The starting design is an antibody Fv with no settled position on its target, a WYL domain-containing protein from Bacillaceae. All structures described here, and all gains, losses and ties, are computed rather than measured.

The target, possibly a single domain of the protein: MDRLLLRSCIDKKTIEIIYMSNKGLMTKRTISVKQVNEHTVYGYCHLRKGIRSFKKENILAVMPKRSKVEEGLI

The starting design: VH: EVQLVESGGGLVQPGGSLRLSCAASGFTFSDYRVHWVRQAPGKGLEWVASILVLIGRTYYADSVKGRFTISADTSKNTAYLQMNSLRAEDTAVYYCAREPFPGNEPDVQYEIYWGQGTLVTVSS VL: DIQMTQSPSSLSASVGDRVTITCRASQSNVYAVAWYQQKPGKAPKLLIYSADTLASGVPSRFSGSRSGTDFTLTISSLQPEDFATYYCQQFGPKSGTFGQGTKVEIK

The predicted pose of the binder on its target:
Amino acid sequence: MDRLLLRSCIDKKTIEIIYMSNKGLMTKRTISVKQVNEHTVYGYCHLRKGIRSFKKENILAVMPKRSKVEEGLI
Amino acid sequence: EVQLVESGGGLVQPGGSLRLSCAASGFTFSDYRVHWVRQAPGKGLEWVASILVLIGRTYYADSVKGRFTISADTSKNTAYLQMNSLRAEDTAVYYCAREPFPGNEPDVQYEIYWGQGTLVTVSS
Amino acid sequence: DIQMTQSPSSLSASVGDRVTITCRASQSNVYAVAWYQQKPGKAPKLLIYSADTLASGVPSRFSGSRSGTDFTLTISSLQPEDFATYYCQQFGPKSGTFGQGTKVEIK
Repeated sequence: MDRLLLRSCIDKKTIEIIYMSNKGLMTKRTISVKQVNEHTVYGYCHLRKGIRSFKKENILAVMPKRSKVEEGLI
Repeated sequence: EVQLVESGGGLVQPGGSLRLSCAASGFTFSDYRVHWVRQAPGKGLEWVASILVLIGRTYYADSVKGRFTISADTSKNTAYLQMNSLRAEDTAVYYCAREPFPGNEPDVQYEIYWGQGTLVTVSS
Repeated sequence: DIQMTQSPSSLSASVGDRVTITCRASQSNVYAVAWYQQKPGKAPKLLIYSADTLASGVPSRFSGSRSGTDFTLTISSLQPEDFATYYCQQFGPKSGTFGQGTKVEIK
């Protein structure tokens, strides 16, 4: 898990995460990882158009952002 | 219209196996976490297993670890519960339920939709 | 696994009564609790999610609250259709543990 987060930060590539809020609601978010700490990930959240903190324990999945070609859309 | 239909329940002897299906229509599983929840006759609800369908990540209750396997086939919009080494205490109505994780849309209503259940009876 | 201890296990009440049901989480990091109503032979129906948010189509006499590790479902004025069994459920990254249930019966 940390490998994908750190790789996104180093490679400056967007990723998708499935994140559970403190209200227990899951969302899929596109983020650009800026910093990975022991318990927290800081990144630009494209939904909120700003830097957000994410608790690692609440990140349910980390996925590479697939291109439209890889998804079969183009 | 959204539907979840469980099937595959029946009578089985202890030590036997069954495979339950949860067929979805009206929505696509890939945007959901799917749960199996069971209820023994006259008893409360017990969470059994979940799958985060998009990546195939699974979790199990301690009571079923090593015996049950949850899976999903997105091409058929169907989740499965493979139940092995069945015991009398596994006798229950088994429900599937979906929990949404909508994309970046902030206004999507949170709703947990349940199927009708399928009865599994484990009896010698 | 996180445990949810629900109380009481049953209660008797009259139409018009205020009813309160409590769940206590075994860990202090539990914030996301749902409440369900279940009638015999039916699948559960979601009433409250995120501890305090009313689900769509649910009457406003139902409410939920959180104080520390204690989560409460309140029915402000019990109606005939509210006699049922109620469950709390915590949602977490790994599991969705239920309380033991509370049967609400006619006095």

Numbering is sequential along each chain and follows no antibody convention. Each mutant is compared with the parent sequence, the best design up to that point.

VH Y110H, in CDR-H3, is likely a wash. Histidine offers a smaller, more polar ring than tyrosine, but neither version settles on the target. The parent sequence keeps Y110.

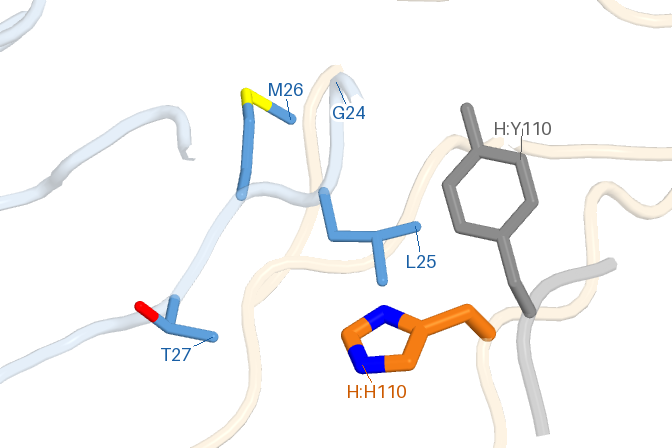
VH Y110H near target G24, L25, M26 and T27, with the old side chain gray, the new one orange and the target's residues blue. Here and below, any dashes link polar atoms that lie close in one sampled model; the text follows the consensus of the predictions, so the two can differ.

With VH L52W + VL P93G, predicted binding moves downward. The pair adds a bulky ring to CDR-H2 and frees the backbone of CDR-L3. No reliable complex emerges to show which is responsible, and both are dropped.

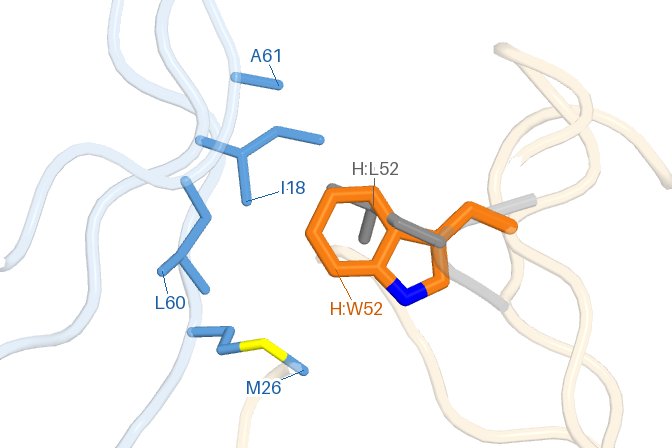
VH L52W beside target I18, M26, L60 and A61.

VL Y49S + G92N reads as a loss for modelled binding. A framework aromatic shrinks to serine while a CDR-L3 glycine acquires a polar side chain. The placement stays uncertain, and neither mutation is kept.

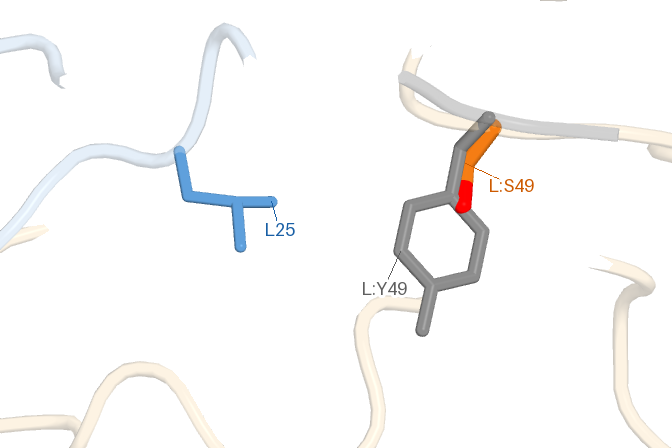
VL Y49S beside target L25.

For this binder, VL Y49H is predicted to hinder binding. Here the framework tyrosine changes alone, which suggests that a smaller ring cannot stand in for it, although no dependable contact shows why.

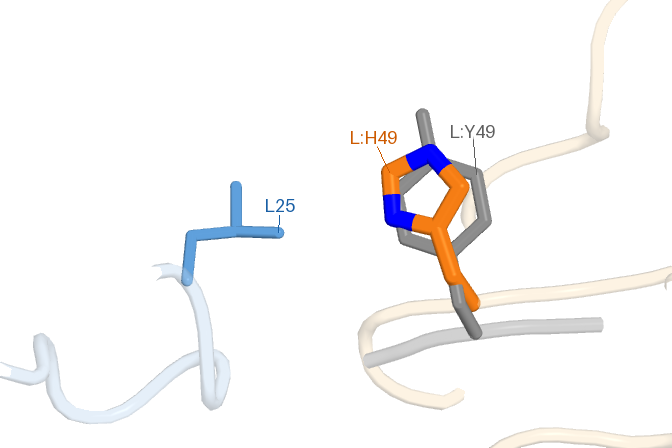
VL Y49H beside target L25.

VH N104Q, in CDR-H3, likely makes little difference. The side chain keeps its amide and grows by a methylene, a conservative change that leaves the Fv without a clear site. N104 stays.

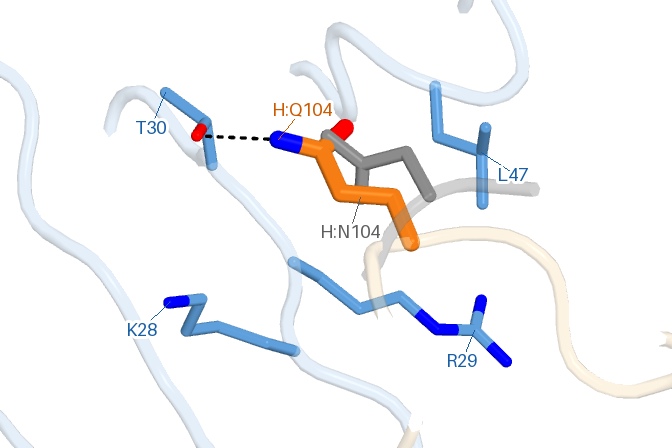
VH N104Q with target K28, R29, T30 and L47.

For VL A32I, the computed direction is downward. A branched hydrocarbon replaces a methyl group in CDR-L1. Crowding is conceivable, but the geometry is too uncertain to establish it, and alanine is retained.

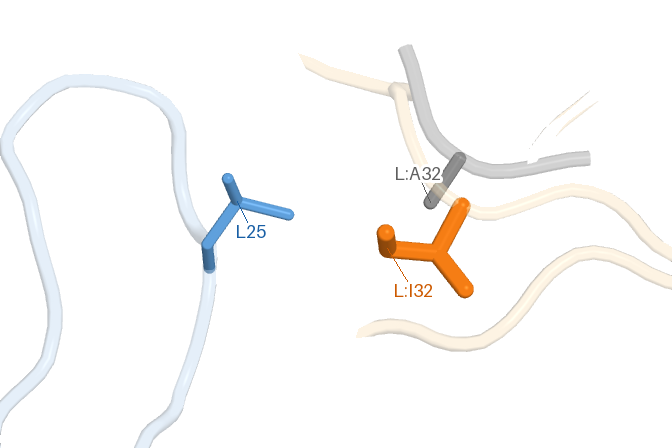
VL A32I near target L25, with the old binder laid onto the new pose.

VH R33H + P102I with VL A32P + S50Y amounts to a predicted loss. CDR-H1, CDR-H3, CDR-L1 and CDR-L2 all change at once without yielding a defined interface. The set is discarded, and no single member can be blamed.

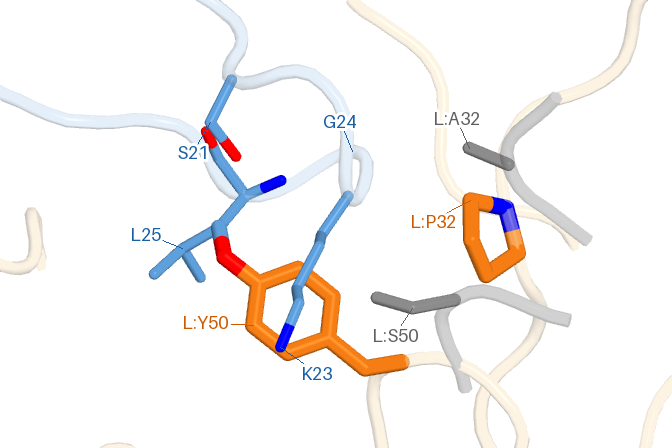
VL S50Y + A32P with target S21, K23, G24 and L25.

VH R33F + P100L with VL A32Q + Y49I is expected to hinder binding. VH trades a CDR-H1 charge and a CDR-H3 proline for hydrophobic residues, while VL gains an amide and loses a ring. With no trustworthy contacts, the cause remains open. The parent sequence stands.

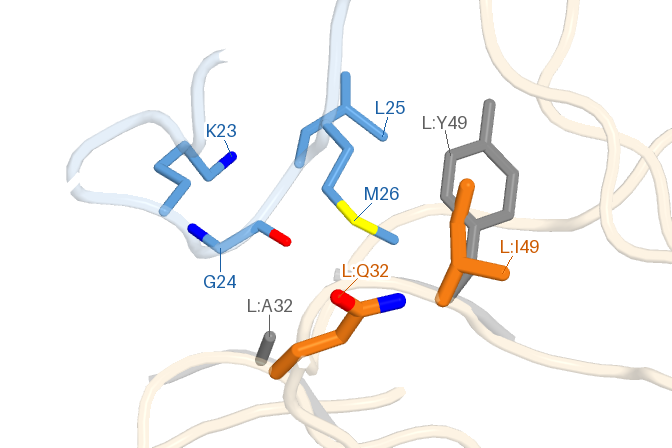
VL A32Q + Y49I near target K23, G24, L25 and M26, with the old binder laid onto the new pose.

VH R57Y is likely neutral. Exchanging a positive charge for an aromatic ring in CDR-H2 leaves the Fv as unsettled as before, and arginine remains.

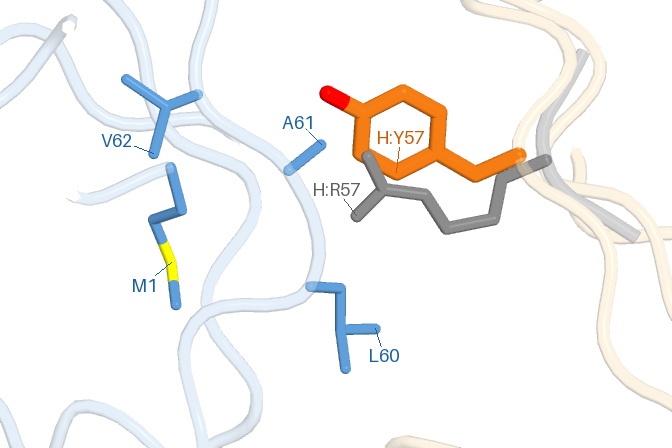
VH R57Y with target M1, L60, A61 and V62.

VH E99N sends predicted binding downward. It shortens and neutralizes a side chain at the start of CDR-H3. Either length or charge could matter, but no firm structure distinguishes them. E99 is kept.

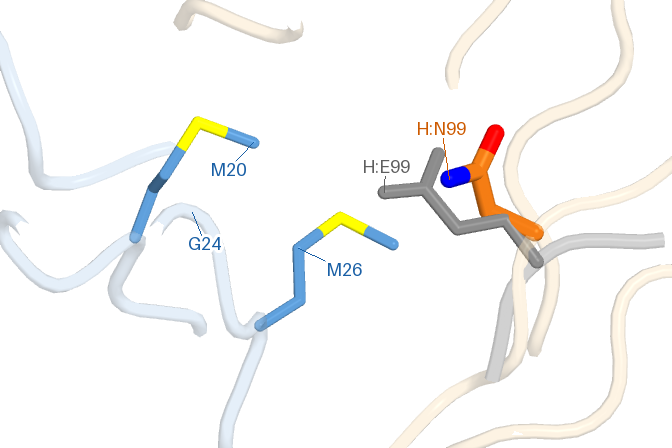
VH E99N with target M20, G24 and M26.

VL S50W registers as a computed loss. A large indole replaces a small hydroxyl-bearing side chain in CDR-L2. Together with the earlier mutant containing S50Y, this hints that bulk is unwelcome here, though neither has a reliable pose. The starting design is still the parent sequence.

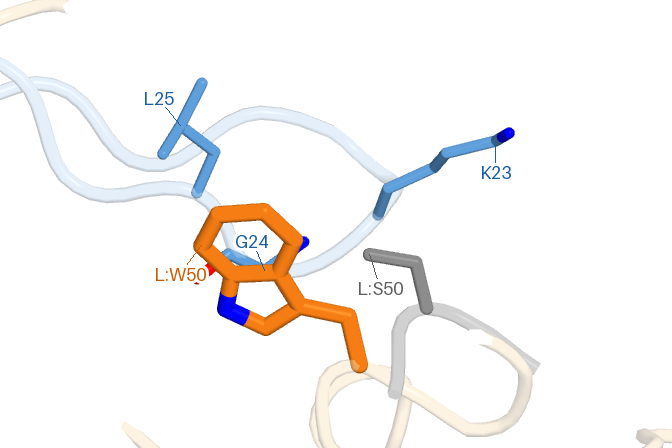
VL S50W with target K23, G24 and L25.

For this binder, VH P102L is predicted to help binding. The Fv now takes a definite position, in which L102 of CDR-H3 rests against target L25 and forms a main-chain hydrogen bond with the backbone of target M26. Both partners lie in a strand. Proline restricts the backbone and lacks an amide hydrogen, so replacing it plausibly lets the loop pair with that strand while leucine covers a hydrophobic neighbour. P102I also removed the proline, but its branching or its companion mutations may have masked any benefit. P102L enters the parent sequence.

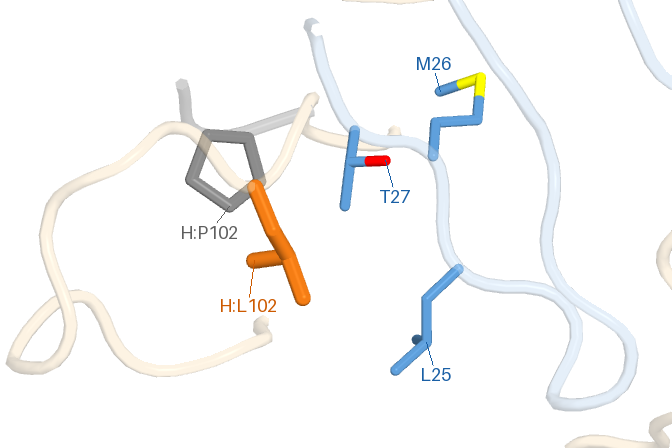
VH P102L with target L25, M26 and T27.

VH I55E is likely a setback. In the parent sequence, this CDR-H2 isoleucine lies against target A61 and M63, whereas with glutamate the complex becomes uncertain again. A carboxylate is costly to strip of water, and this nonpolar patch probably offers nothing in return. The mutation is dropped.

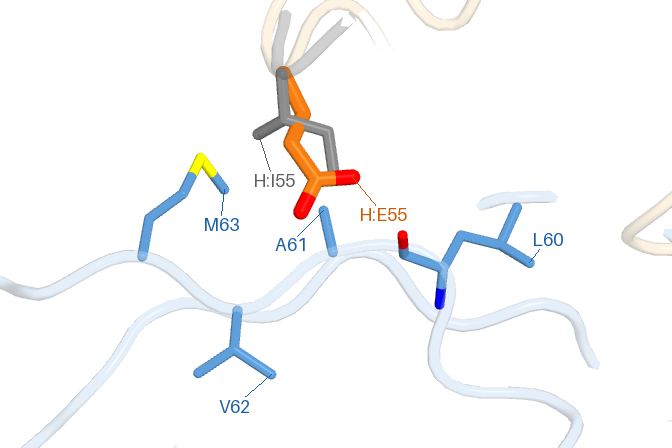
VH I55E with target L60, A61, V62 and M63.

With VH L54I + F101I, predicted binding moves sharply upward. In CDR-H2, residue 54 touches target M63 both before and after. In CDR-H3, I101 keeps the phenylalanine's contacts with target I18 and M26 and extends them to T27 and K28, while neighbouring VH L102 gains a backbone hydrogen bond to the main chain of target K28. Isoleucine is β-branched and favours extended conformations, so it may improve the pairing along the strand. The contacts point toward F101I, but neither mutation is tested alone. Both are carried forward.

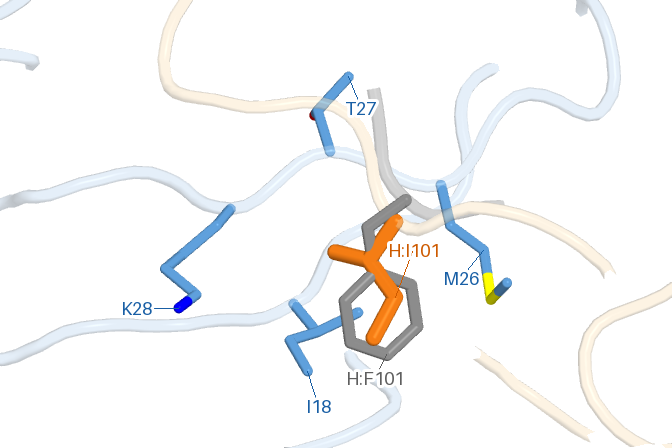
VH F101I with target I18, M26, T27 and K28.

VH I55V + P106E with VL Y31K + G96S comes out as a gain for modelled binding. VH V55 preserves the nonpolar contact with target A61 and M63. In CDR-L1, K31 lies against target N22, which tyrosine only grazed. Neither VH residue 106 nor VL residue 96 engages the target consistently, before or after.

Elsewhere, VH E105 gains a hydrogen bond to target S21 and a salt bridge with target R48, while VH L52, VL Y49 and VL P93 lose their contacts with target I18, L25 and M20, respectively. The new polar interactions may outweigh the lost packing, but the credit belongs to the whole set, which joins the parent sequence.

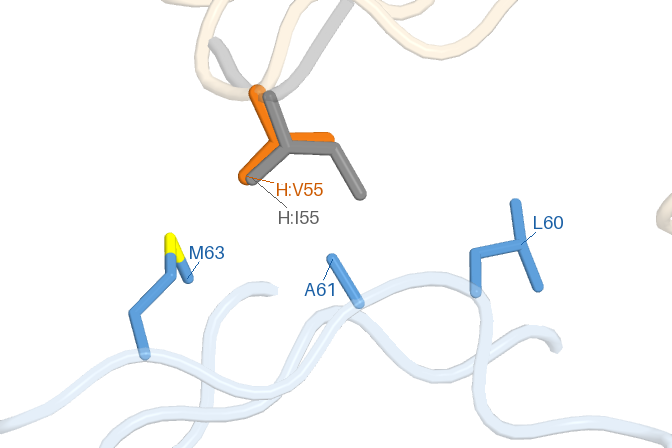
VH I55V with target L60, A61 and M63.

VH I54Y + L102M is expected to hinder binding. Y54 still meets target M63. M102 retains the backbone bonds to target M26 and K28, but its packing shifts from target L25 to T27. Although VH L52 regains target I18, VH E105 loses its links to target S21 and R48. Backbone pairing alone thus seems insufficient to preserve the fit, though either mutation could be at fault. Neither is kept.

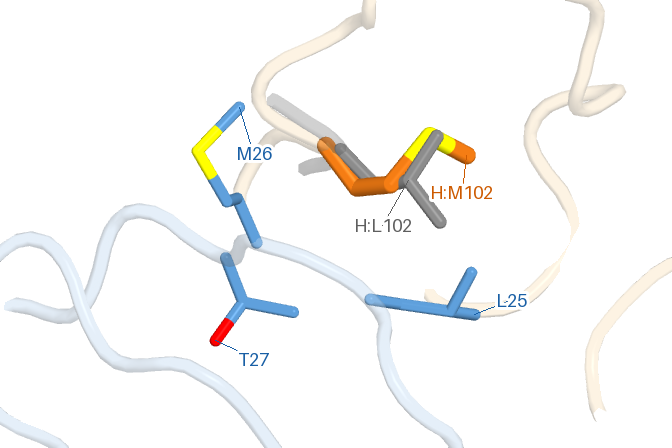
VH L102M with target L25, M26 and T27.

VH R57I + VL A32G is likely a wash. Arginine's hydrogen bond to the backbone of target L60 gives way to glancing contact with L60 and A61. Glycine only brushes target K23 and G24, where alanine sat against K23, and VH E105 loses its bond to target S21. In apparent compensation, VL K31 hydrogen-bonds to target N58, and both it and VL P93 reach target M20. The parent sequence is unchanged.

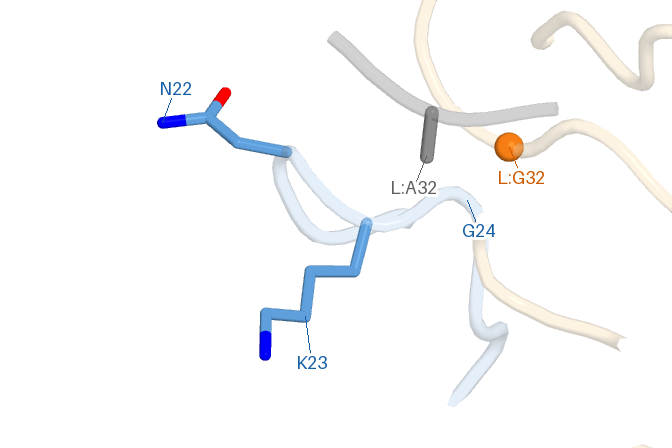
VL A32G with target N22, K23 and G24.

For VH L52F, the predicted direction is steeply downward. Leucine at this CDR-H2 position touches target L60; phenylalanine touches target I18 and M26 as well, and VL Y49 regains target L25. These added contacts do not explain the decline. The ring may crowd the surface already used by VH I101, an inference compatible with the earlier loss involving L52W. Leucine stays.

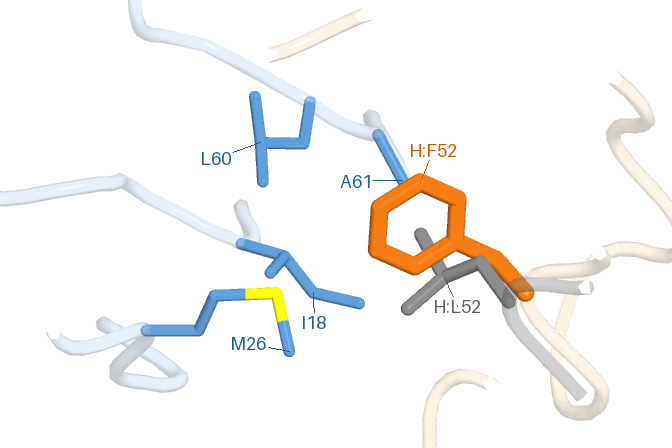
VH L52F with target I18, M26, L60 and A61.

The best design overall carries VH L54I + I55V + F101I + P102L + P106E and VL Y31K + G96S. It is predicted to bind far better than the starting design, with moderate confidence in the modelled interface.

Its sequence: VH: EVQLVESGGGLVQPGGSLRLSCAASGFTFSDYRVHWVRQAPGKGLEWVASILVIVGRTYYADSVKGRFTISADTSKNTAYLQMNSLRAEDTAVYYCAREPILGNEEDVQYEIYWGQGTLVTVSS VL: DIQMTQSPSSLSASVGDRVTITCRASQSNVKAVAWYQQKPGKAPKLLIYSADTLASGVPSRFSGSRSGTDFTLTISSLQPEDFATYYCQQFGPKSSTFGQGTKVEIK

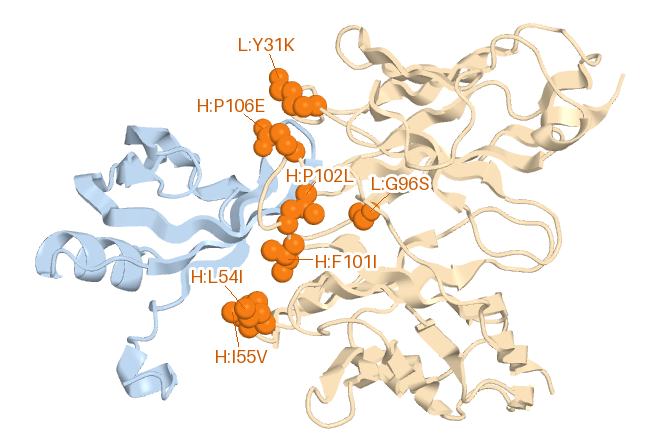
The whole final complex, with the target pale blue, the binder pale orange and the side chains that differ from the start as orange spheres.

The predictions favour a binder whose CDR-H3 pairs with the target strand from L25 to K28. Isoleucine suits VH 101, where it reaches target I18 and runs along the strand. Leucine suits VH 102, where it covers target L25 while its backbone bonds to M26 and K28. Around them, VH R33 and E99 lie against target M26, and VH Y110 against target L25. An acidic side chain at VH 105 complements target R29 and R48.

At the target's L60, A61 and M63 patch, the favoured CDR-H2 side chains are aliphatic and modest in size: VH L52, I54 and V55. VL meets the target loop at N22 and K23 through K31 and the small residues A32 and S50, with the serine hydrogen-bonding to the K23 backbone.

The predictions argue against proline at VH 102, an aromatic ring at VH 52, a negative charge at VH 55 and bulky side chains at VL 32 or 50. They also favour keeping VH E99 and VL Y49. Above all, they favour side chains that fit these surfaces over larger ones that merely touch more of them.